Nanobody substitutions against a bacterial YdhG-like protein

The target is a YdhG-like domain-containing protein from bacteria.

Target sequence: MTNIETFAAVFDRLKQIAQRYADKLIVSKDSPGNYYLDTNYIRDNERALFFGAVQVKKYYVSYHLMPLYVFPELKETISPQLKKRMQGKACFNFRSVNEELFKELAELSDRGLAKYQEAGYI

Starting nanobody, numbered sequentially along the chain: QVQLQESGGGLVQPGGSLRLSCAASGSLSKYYAAGWYRQPPGKQREWVATITSDGRTNYADSVKGRFAISRDNAKNTVYLQMNDLKPEDTAVYYCNARDGGDESWGQGTQVTVSS

Computed backbone of the complex, before any changes:
């Protein structure tokens, strides 16, 4: 597989995770290599509260999960192996499909959605 | 960055109807999601409805069955048909367009539902 074909496969698998939440959120971008989910909650700065995104970048595919930034306690459950893929406070970078880490990421995303719901953002 | 202009607000009796329009000064199709929000007096801005470029619609529970969002790609315009209006629908209504982190808002149009 070329890097383009590999990143397309990574993107498709990560998008399948994010799509699980689309019926409770606003899909604000859905194009090749880009998938964005916002809430309908408007913050004090008059911007919609972001939930997450999947983006193809030059050197990796990123999975963004904003609940990790808003509720830092969620990070306490992240395995050392998934933590190695973190960049910053709320995103994970992948160069290849990793089904074990993607399963963990899906479970983490479920907890993120639940925290947003409990807080009244959804 | 698209500029958005709302129109169609006004004073209406309970049970009445209004149709809001949101005209874009550029290609609205470049923005995946368009929608309507409202700000009731003394409250935070709240979501009303969203339409995606592929035609999917979603509504807040408080307006389901009464409001309908639509999009006219040829006219670069988003509409909100508001039926069976109630006093609690009184608000400034804002048009919004989003494409990931790129976000644009209109200036708002007042809707007042009062006898």
């Amino acid at each position: 597989m070329t890097n383009i074909e590999t990143f397309a496969a990574v993107f498709d698998r990560l998008k399948q995770i994010a799509q699980r939440y689309a019926d409770k959120l606003i899909v604000s971008k859905d194009s090749p290599g880009n998938y964005y989910l916002d809430t309908n909650y408007i913050r004090d700065n008059e911007r919609a509260l972001f939930f997450g995104a999947v983006q193809v970048k030059k050197y990796y595919v990123s999975y963004h999960l904003m609940p990790l930034y808003v509720f830092p306690e969620l990070k306490e459950t992240i395995s050392p192996q998934l933590k190695k893929r973190m960049q910053g406070k709320a995103c994970f970078n992948f160069r290849s499909v990793n089904e074990e880490l993607f399963k963990e990421l899906a479970e983490l995303s479920d907890r993120g959605l639940a925290k947003y719901q409990e807080a009244g953002y959804i | 960055q698209v500029q958005l202009q709302e129109s169609g607000g006004g004073l209406v009796q309970p049970g009445g109807s209004l149709r809001l329009s949101c005209a874009a000064s550029g290609s609205l199709s470049k923005y995946y999601a368009a929608g309507w929000y409202r700000q009731p007096p003394g409250k935070q801005r709240e979501w009303v409805a969203t339409i995606t470029s592929d035609g999917r619609t979603n509504y807040a529970d408080s307006v389901k069955g009464r409001f309908a969002i639509s999009r006219d790609n040829a006219k670069n315009t988003v509409y909100l048909q508001m039926n069976d209006l109630k006093p609690e629908d009184t608000a400034v209504y804002y048009c919004n367009a989003r494409d990931g982190g790129d976000e644009s808002w209109g200036q708002g149009t007042q809707v007042t539902v009062s006898s």

All structures and effects described here come from computation, and none has been measured in an experiment.

1. What does lysine in place of the nanobody's Asn58 do? This CDR2 asparagine has no lasting contact with the target. The substitution is computed to be favorable and is carried forward. Lys58 hydrogen-bonds to the backbone of target Ala22 and Leu25 and rests against Asp23, probably because its longer side chain spans a gap that asparagine cannot.

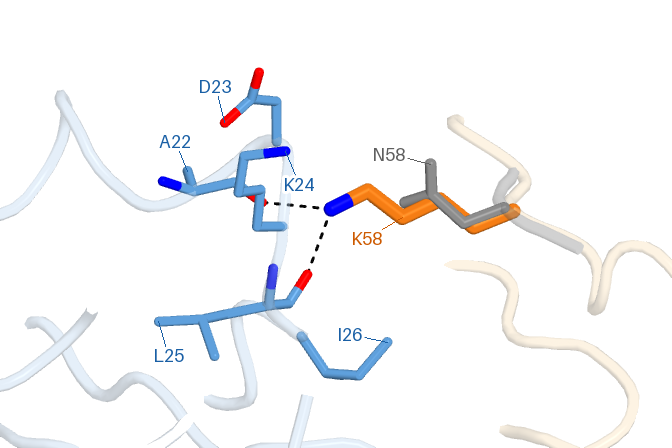
Lysine (orange) in place of Asn58 (gray), with target residues Ala22 to Ile26 in blue. Throughout, dashed lines are the polar contacts of just the one model drawn; the description keeps to bonds found in a majority of the models.

2. How about glycine in place of Thr50 in CDR2, with proline in place of Gly101 in CDR3? Thr50 lies against target Ile26, and Gly101 hydrogen-bonds through its backbone to target Arg47. The pair is computed to be unfavorable and is dropped. The nanobody docks differently, with Gly50 grazing target Ile42 and Pro101 meeting Tyr36, Ala53 and His64. Either change could unsettle the original fit.

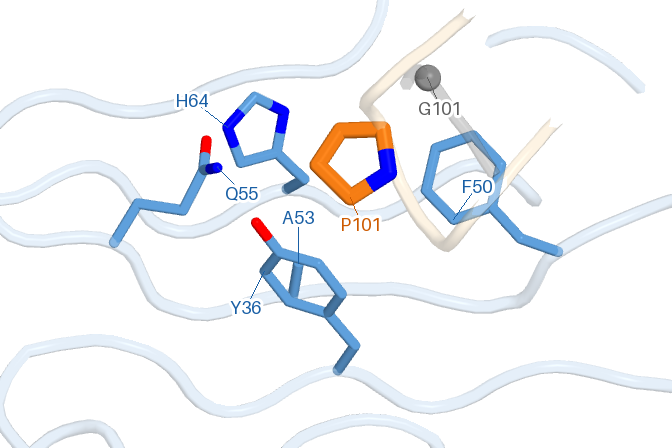
Proline in place of Gly101 near target Tyr36, Ala53 and His64, with the old binder overlaid on the new pose.

3. Can the nanobody take histidine in place of Tyr32 and isoleucine in place of Thr50? Tyr32, in CDR1, covers the target from Val27 to Asp30, while Thr50 touches Ile26. The computed effect is roughly neutral, so neither is adopted. His32 still covers target Val27 to Lys29, and Ile50 stays against Ile26. A ring and a branched side chain seem to do much the same jobs as before.

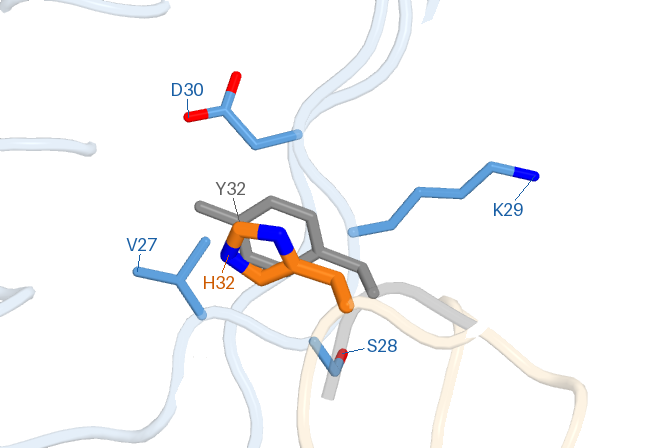
Histidine in place of Tyr32, beside target Val27 to Asp30.

4. What happens with glycine in place of Asp99? This CDR3 aspartate leans on target Lys29 and forms a salt bridge with it. The mutant is computed to be strongly unfavorable and is discarded. No reliable docking emerges, plausibly because glycine offers the lysine nothing and also loosens the loop.

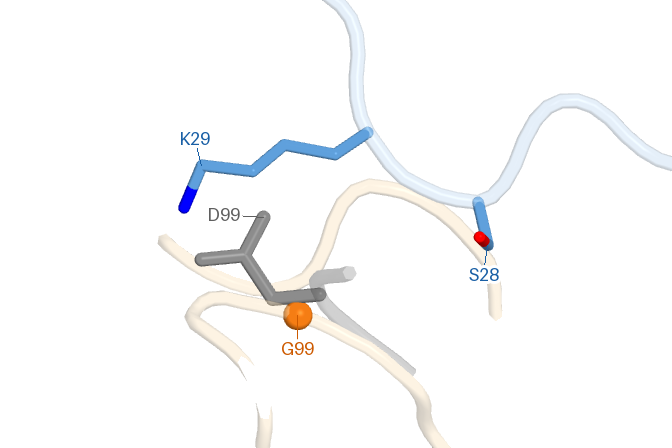
Glycine in place of Asp99, overlaid on the earlier pose near target Ser28 and Lys29.

5. And aspartate in place of Tyr32, the ring lying along target Val27 to Asp30? This is computed to be highly unfavorable, and tyrosine stays. The placement of the nanobody becomes uncertain. Aspartate would cover little of that stretch and could bring negative charge near target Asp30.

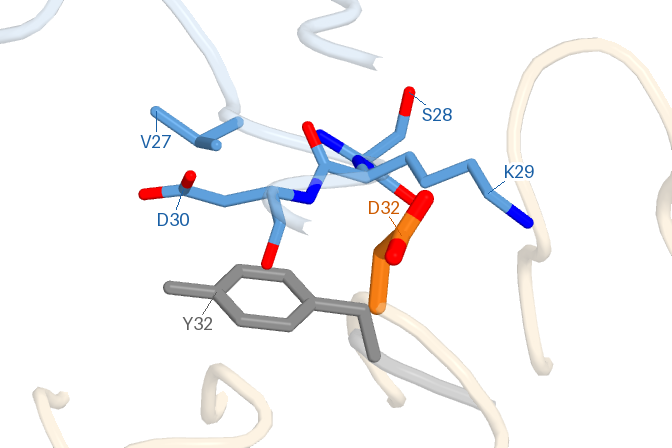
Aspartate in place of Tyr32, overlaid on the earlier pose beside target Val27 to Asp30.

6. What about lysine in place of both Thr50 and Arg98? Thr50 touches target Ile26, while Arg98, in CDR3, makes a salt bridge with target Asp38 and contacts Ala48. Together they are computed to be strongly unfavorable and are set aside. The complex has no dependable arrangement. Lysine may pair less well with target Asp38, or a charge may sit badly beside Ile26.

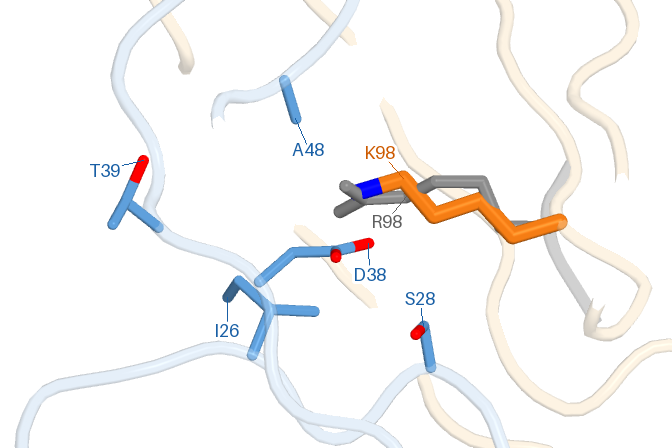
Lysine in place of Arg98, overlaid on the earlier pose near target Ile26, Asp38 and Ala48.

7. How does glutamate fare in place of both Asp54 and Asp99? Asp54, in CDR2, has no regular partner, and Asp99 is salt-bridged to target Lys29. The mutant is computed to be favorable and becomes the best design so far. Glu99 rests against target Lys29 without the salt bridge, and Glu54 approaches the similarly charged target Asp30. These contacts do not explain the gain.

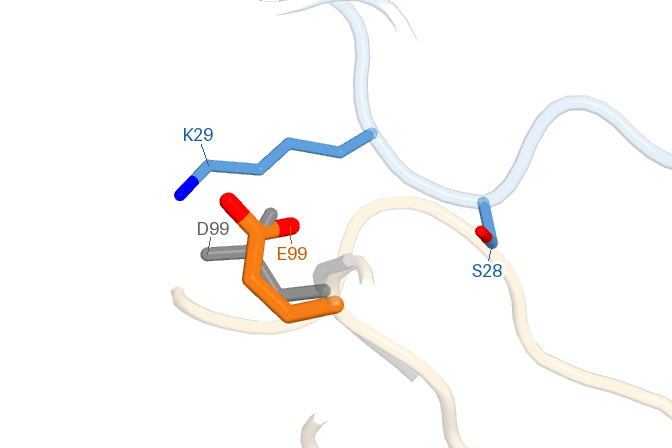
Glutamate in place of Asp99, near target Ser28 and Lys29.

8. What follows from asparagine in place of both Ala33 and Lys58? Ala33, in CDR1, only brushes target Ile26 to Ser28, whereas Lys58 now hydrogen-bonds to the backbone of target Ala22, Asp23 and Leu25. The combination is computed to be unfavorable and is not kept. Asn33 gains a hydrogen bond to the backbone of target Val27, but Asn58 loses touch, and the nanobody's Glu103 loses its bond to the backbone of target Ala48. The losses probably outweigh the gain.

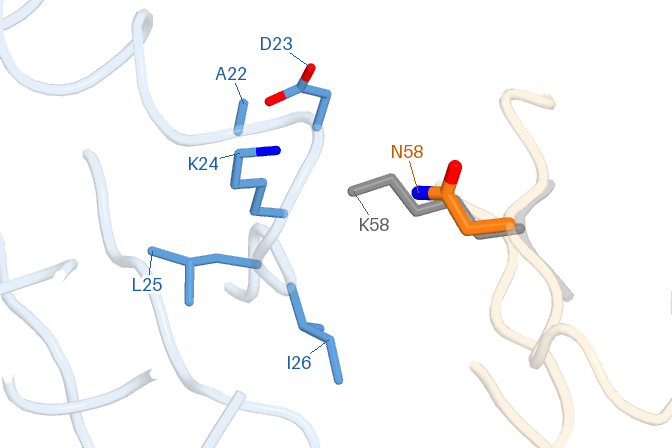
Asparagine in place of Lys58, beside target Ala22 to Ile26.

9. What does serine do in place of Glu99, which rests against target Lys29? It is computed to be unfavorable, so glutamate remains. Ser99 only skims target Ser28 and Lys29, suggesting that a small, neutral side chain is a poorer partner for the lysine.

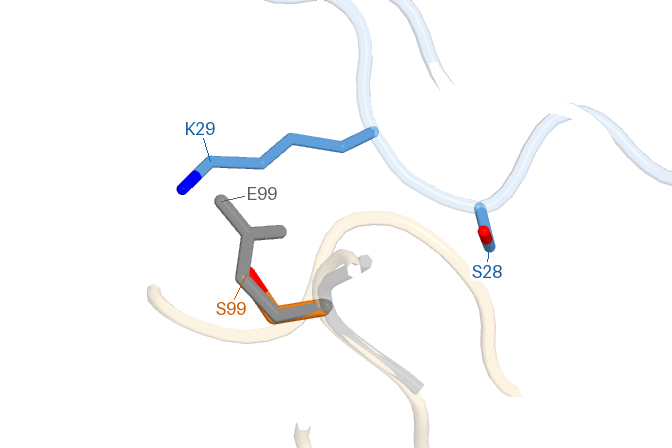
Serine in place of Glu99, near target Ser28 and Lys29.

10. How about serine in place of Tyr32 and leucine in place of Lys58? The old residues cover target Val27 to Asp30 and bond to the backbone around target Asp23, respectively. This mutant is computed to be strongly unfavorable and is dropped. Ser32 contacts only target Ser28, bonding to its backbone, and Leu58 lies against target Ile26. New hydrogen bonds to target Asn40 and Asp23 appear elsewhere, but the nanobody's Arg98 loses its salt bridge to Asp38. Weakening several anchors at once is the likely cost.

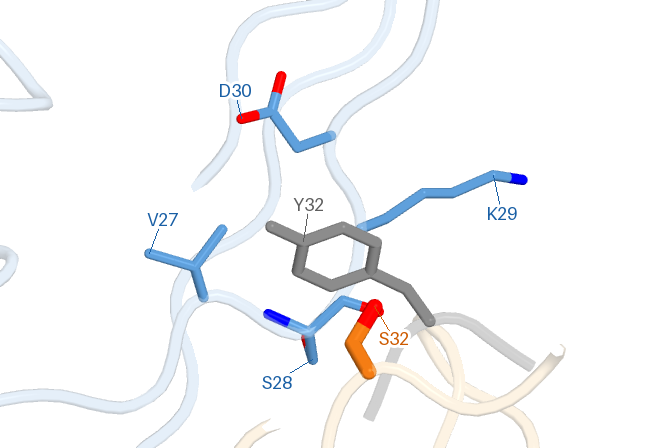
Serine in place of Tyr32, beside target Val27 to Asp30.

11. What if glutamate goes in place of Tyr32, along target Val27 to Asp30? The computed effect is highly unfavorable, and the substitution is discarded. As with aspartate, the docking is uncertain, so extra length apparently cannot make an acid suit this spot.

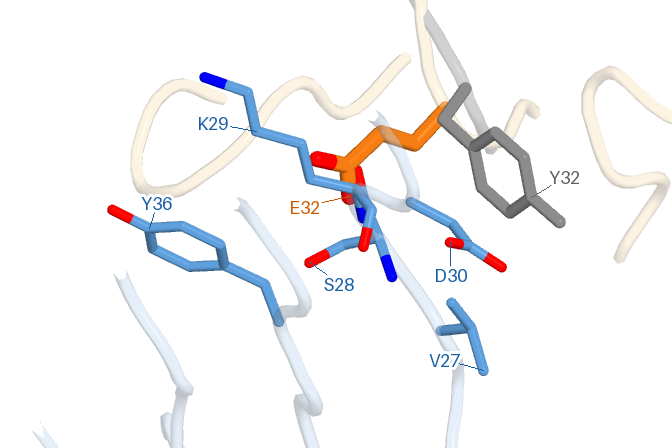
Glutamate in place of Tyr32, overlaid on the earlier pose near target Val27 to Asp30 and Tyr36.

12. What comes of arginine in place of Gly100? This CDR3 glycine shares a backbone-to-backbone hydrogen bond with target Ser28. Arginine is computed to be strongly unfavorable and is not retained. It touches target Lys29 and hydrogen-bonds to Asn34 and Tyr36, and the nanobody's Glu99 gains a salt bridge to Lys29, yet the Ser28 bond disappears. Glycine may allow a close backbone fit that added contacts cannot replace.

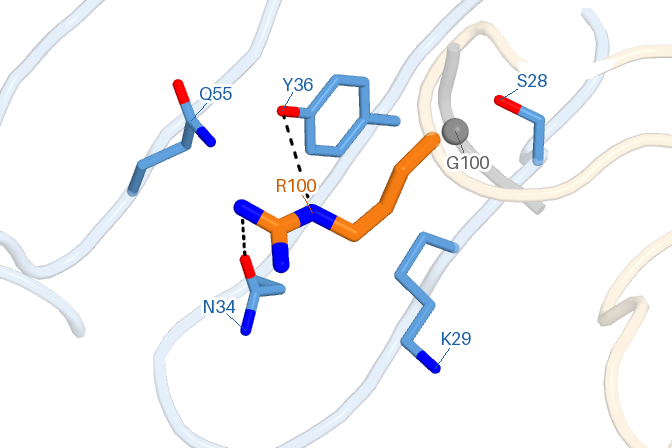
Arginine in place of Gly100, near target Ser28, Lys29, Asn34 and Tyr36.

13. How does leucine do in place of Tyr32, against target Val27 to Asp30? It is computed to be unfavorable, and tyrosine is kept. Leu32 covers the same stretch, but the interface shifts: hydrogen bonds form to target Asn40, while the nanobody's Lys58 and Trp105 lose theirs to the backbone of Ala22 and Glu46. A flat ring may seat the nanobody better.

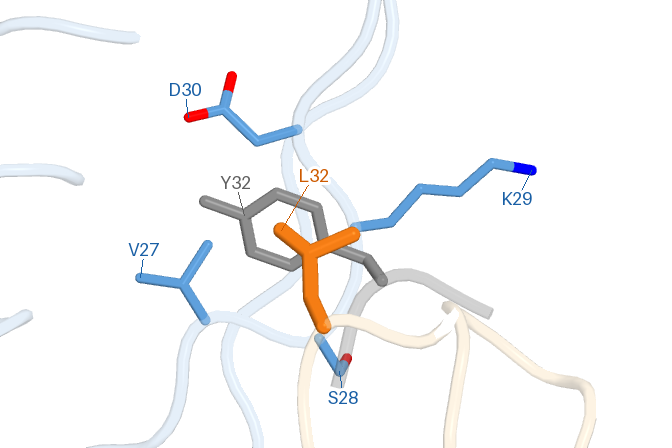
Leucine in place of Tyr32, beside target Val27 to Asp30.

14. What about asparagine in place of Ala33, glutamate in place of Gly101 and serine in place of Glu103? Ala33 brushes target Ile26 to Ser28, and Gly101 now only grazes target Tyr36 and Arg47. Glu103, in CDR3, has a salt bridge with target Arg47 and a hydrogen bond to the Ala48 backbone. The trio is computed to be favorable and is carried forward. Asn33 bonds to the backbone of target Val27, Glu101 uses its own backbone to bond to Arg47, and Ser103 hardly reaches Arg47. The new bonds may repay the loss, though no single substitution can be credited.

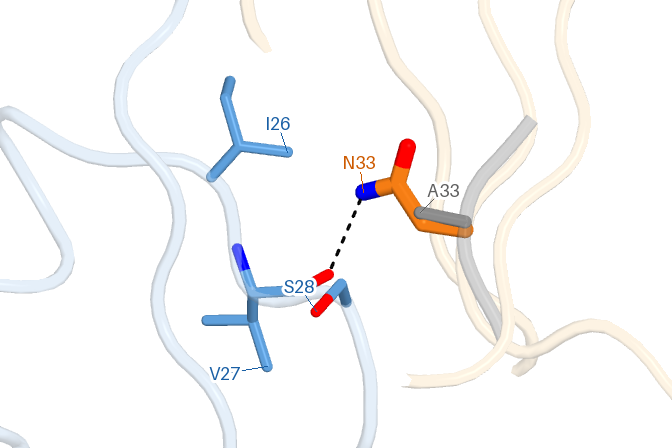
Asparagine in place of Ala33, beside target Ile26, Val27 and Ser28.

15. What happens with asparagine in place of Lys58 and glycine in place of Glu101? Lys58 bonds to the target backbone around Asp23, and Glu101 to target Arg47. Reverting both is computed to be unfavorable, so the best design so far stands. Asn58 has no stable partner, Gly101 merely skims target Tyr36 and Arg47, and the nanobody's Trp47 leaves target Ile26. The missing hydrogen bonds probably account for it.

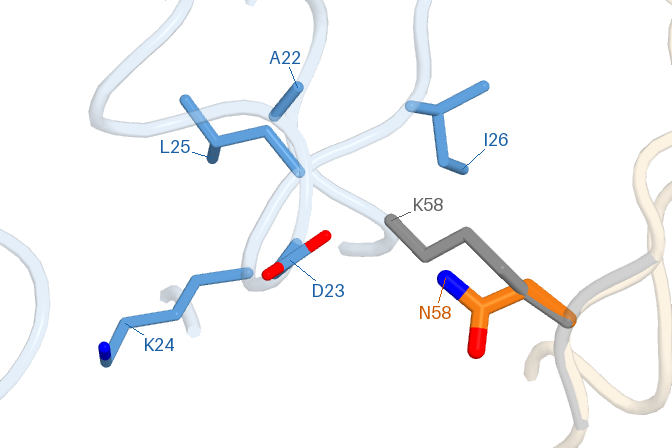
Asparagine in place of Lys58, near target Ala22 to Ile26.

16. How do tryptophan in place of Asn33 and glutamate in place of Gly100 fare? The old residues bond to the backbone of target Val27 and Ser28, respectively. The mutant is computed to be strongly unfavorable and is set aside. Trp33 lies against target Ile26 and Ser28 without the Val27 bond, while Glu100 keeps the Ser28 bond, touches Tyr36 and forms a salt bridge with Lys29. The nanobody's Arg45 loses its salt bridge to target Glu46, and Thr50 leaves Ile26, so the added bulk may displace the binder.

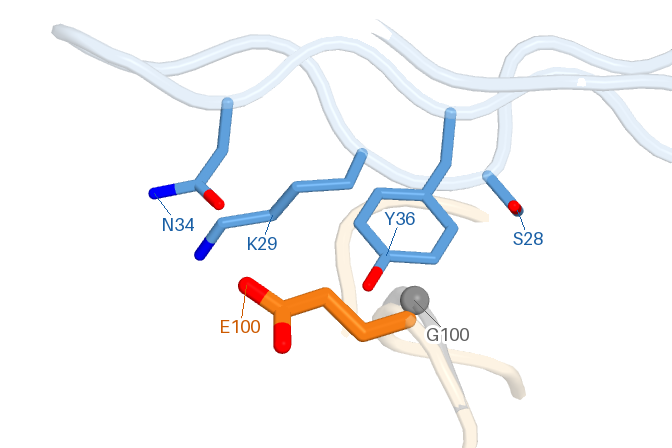
Glutamate in place of Gly100, near target Ser28, Lys29, Asn34 and Tyr36.

17. What of serine in place of Thr50 and arginine in place of Lys58? Thr50 touches target Ile26, and Lys58 bonds to the backbone of target Ala22, Asp23 and Leu25. This pair is computed to be favorable, and both are kept. Ser50 only grazes target Ile26, while Arg58 retains the Asp23 and Leu25 bonds and lies along Lys24. Arginine's broad tip may suit these backbone oxygens, although serine could contribute too.

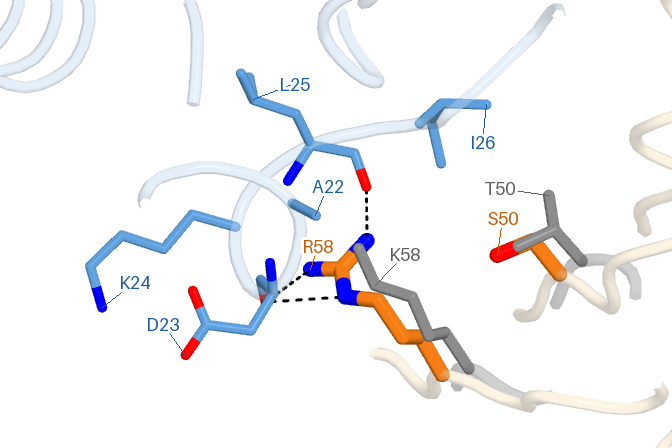
Arginine in place of Lys58 and serine in place of Thr50, with target Ala22 to Ile26.

18. What do leucine in place of Glu54 and aspartate in place of Glu99 bring? Glu54 sits near the negative charge of target Asp30, and Glu99 rests on target Lys29. The change is computed to be unfavorable and is dropped. Leu54 finds no lasting partner, and Asp99 regains the salt bridge to target Lys29. The charges look better matched, so the contacts leave this result unexplained.

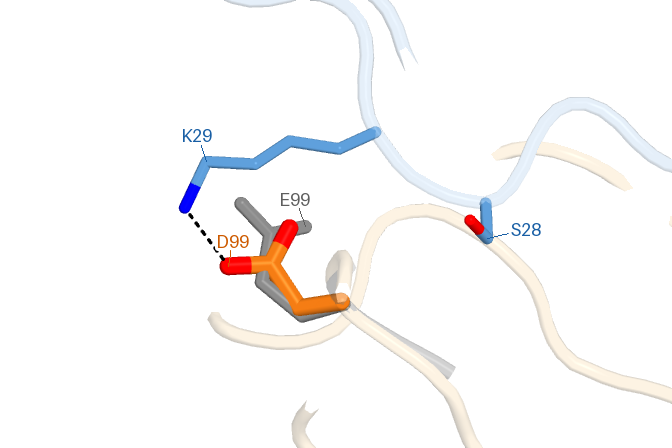
Aspartate in place of Glu99, near target Ser28 and Lys29.

The best design overall is mutant 17, which carries Asn33, Ser50, Glu54, Arg58, Glu99, Glu101 and Ser103. It is computed to be far more favorable than the start, with a confidently predicted interface.

Final sequence: QVQLQESGGGLVQPGGSLRLSCAASGSLSKYYNAGWYRQPPGKQREWVASITSEGRTRYADSVKGRFAISRDNAKNTVYLQMNDLKPEDTAVYYCNAREGEDSSWGQGTQVTVSS

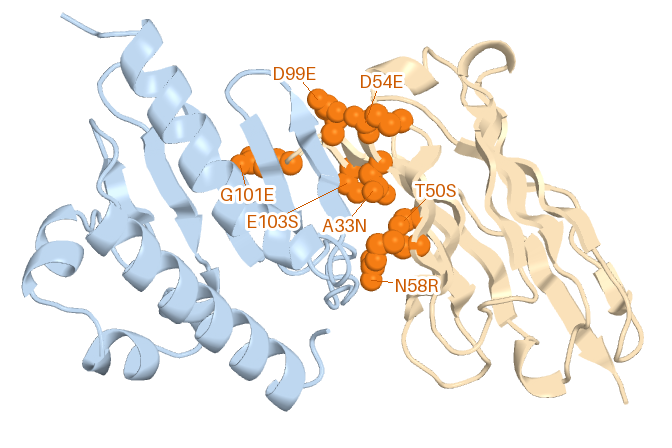
The final complex, with the target pale blue, the nanobody pale orange and side chains that differ from the start as orange spheres.

The predictions favor a nanobody that follows the target from Asp23 to Asp30, bonding to its backbone. That means a ring at binder position 32, a long, positive hydrogen-bond donor at 58, an acid at 99 beside target Lys29, and glycine at 100 against Ser28. Asn33, Ser50, Glu54, Glu101 and Ser103 help only as parts of combinations, as far as these mutants show. The best design also keeps Arg98 and Arg45 paired with target Asp38 and Glu46, and framework aromatics Tyr37, Trp47 and Trp105 against Ile42, Ile26 and Asn40. The predictions argue against acids or leucine at 32, small neutral residues at 99 and bulk at 100, and against adding contacts at the expense of this fit.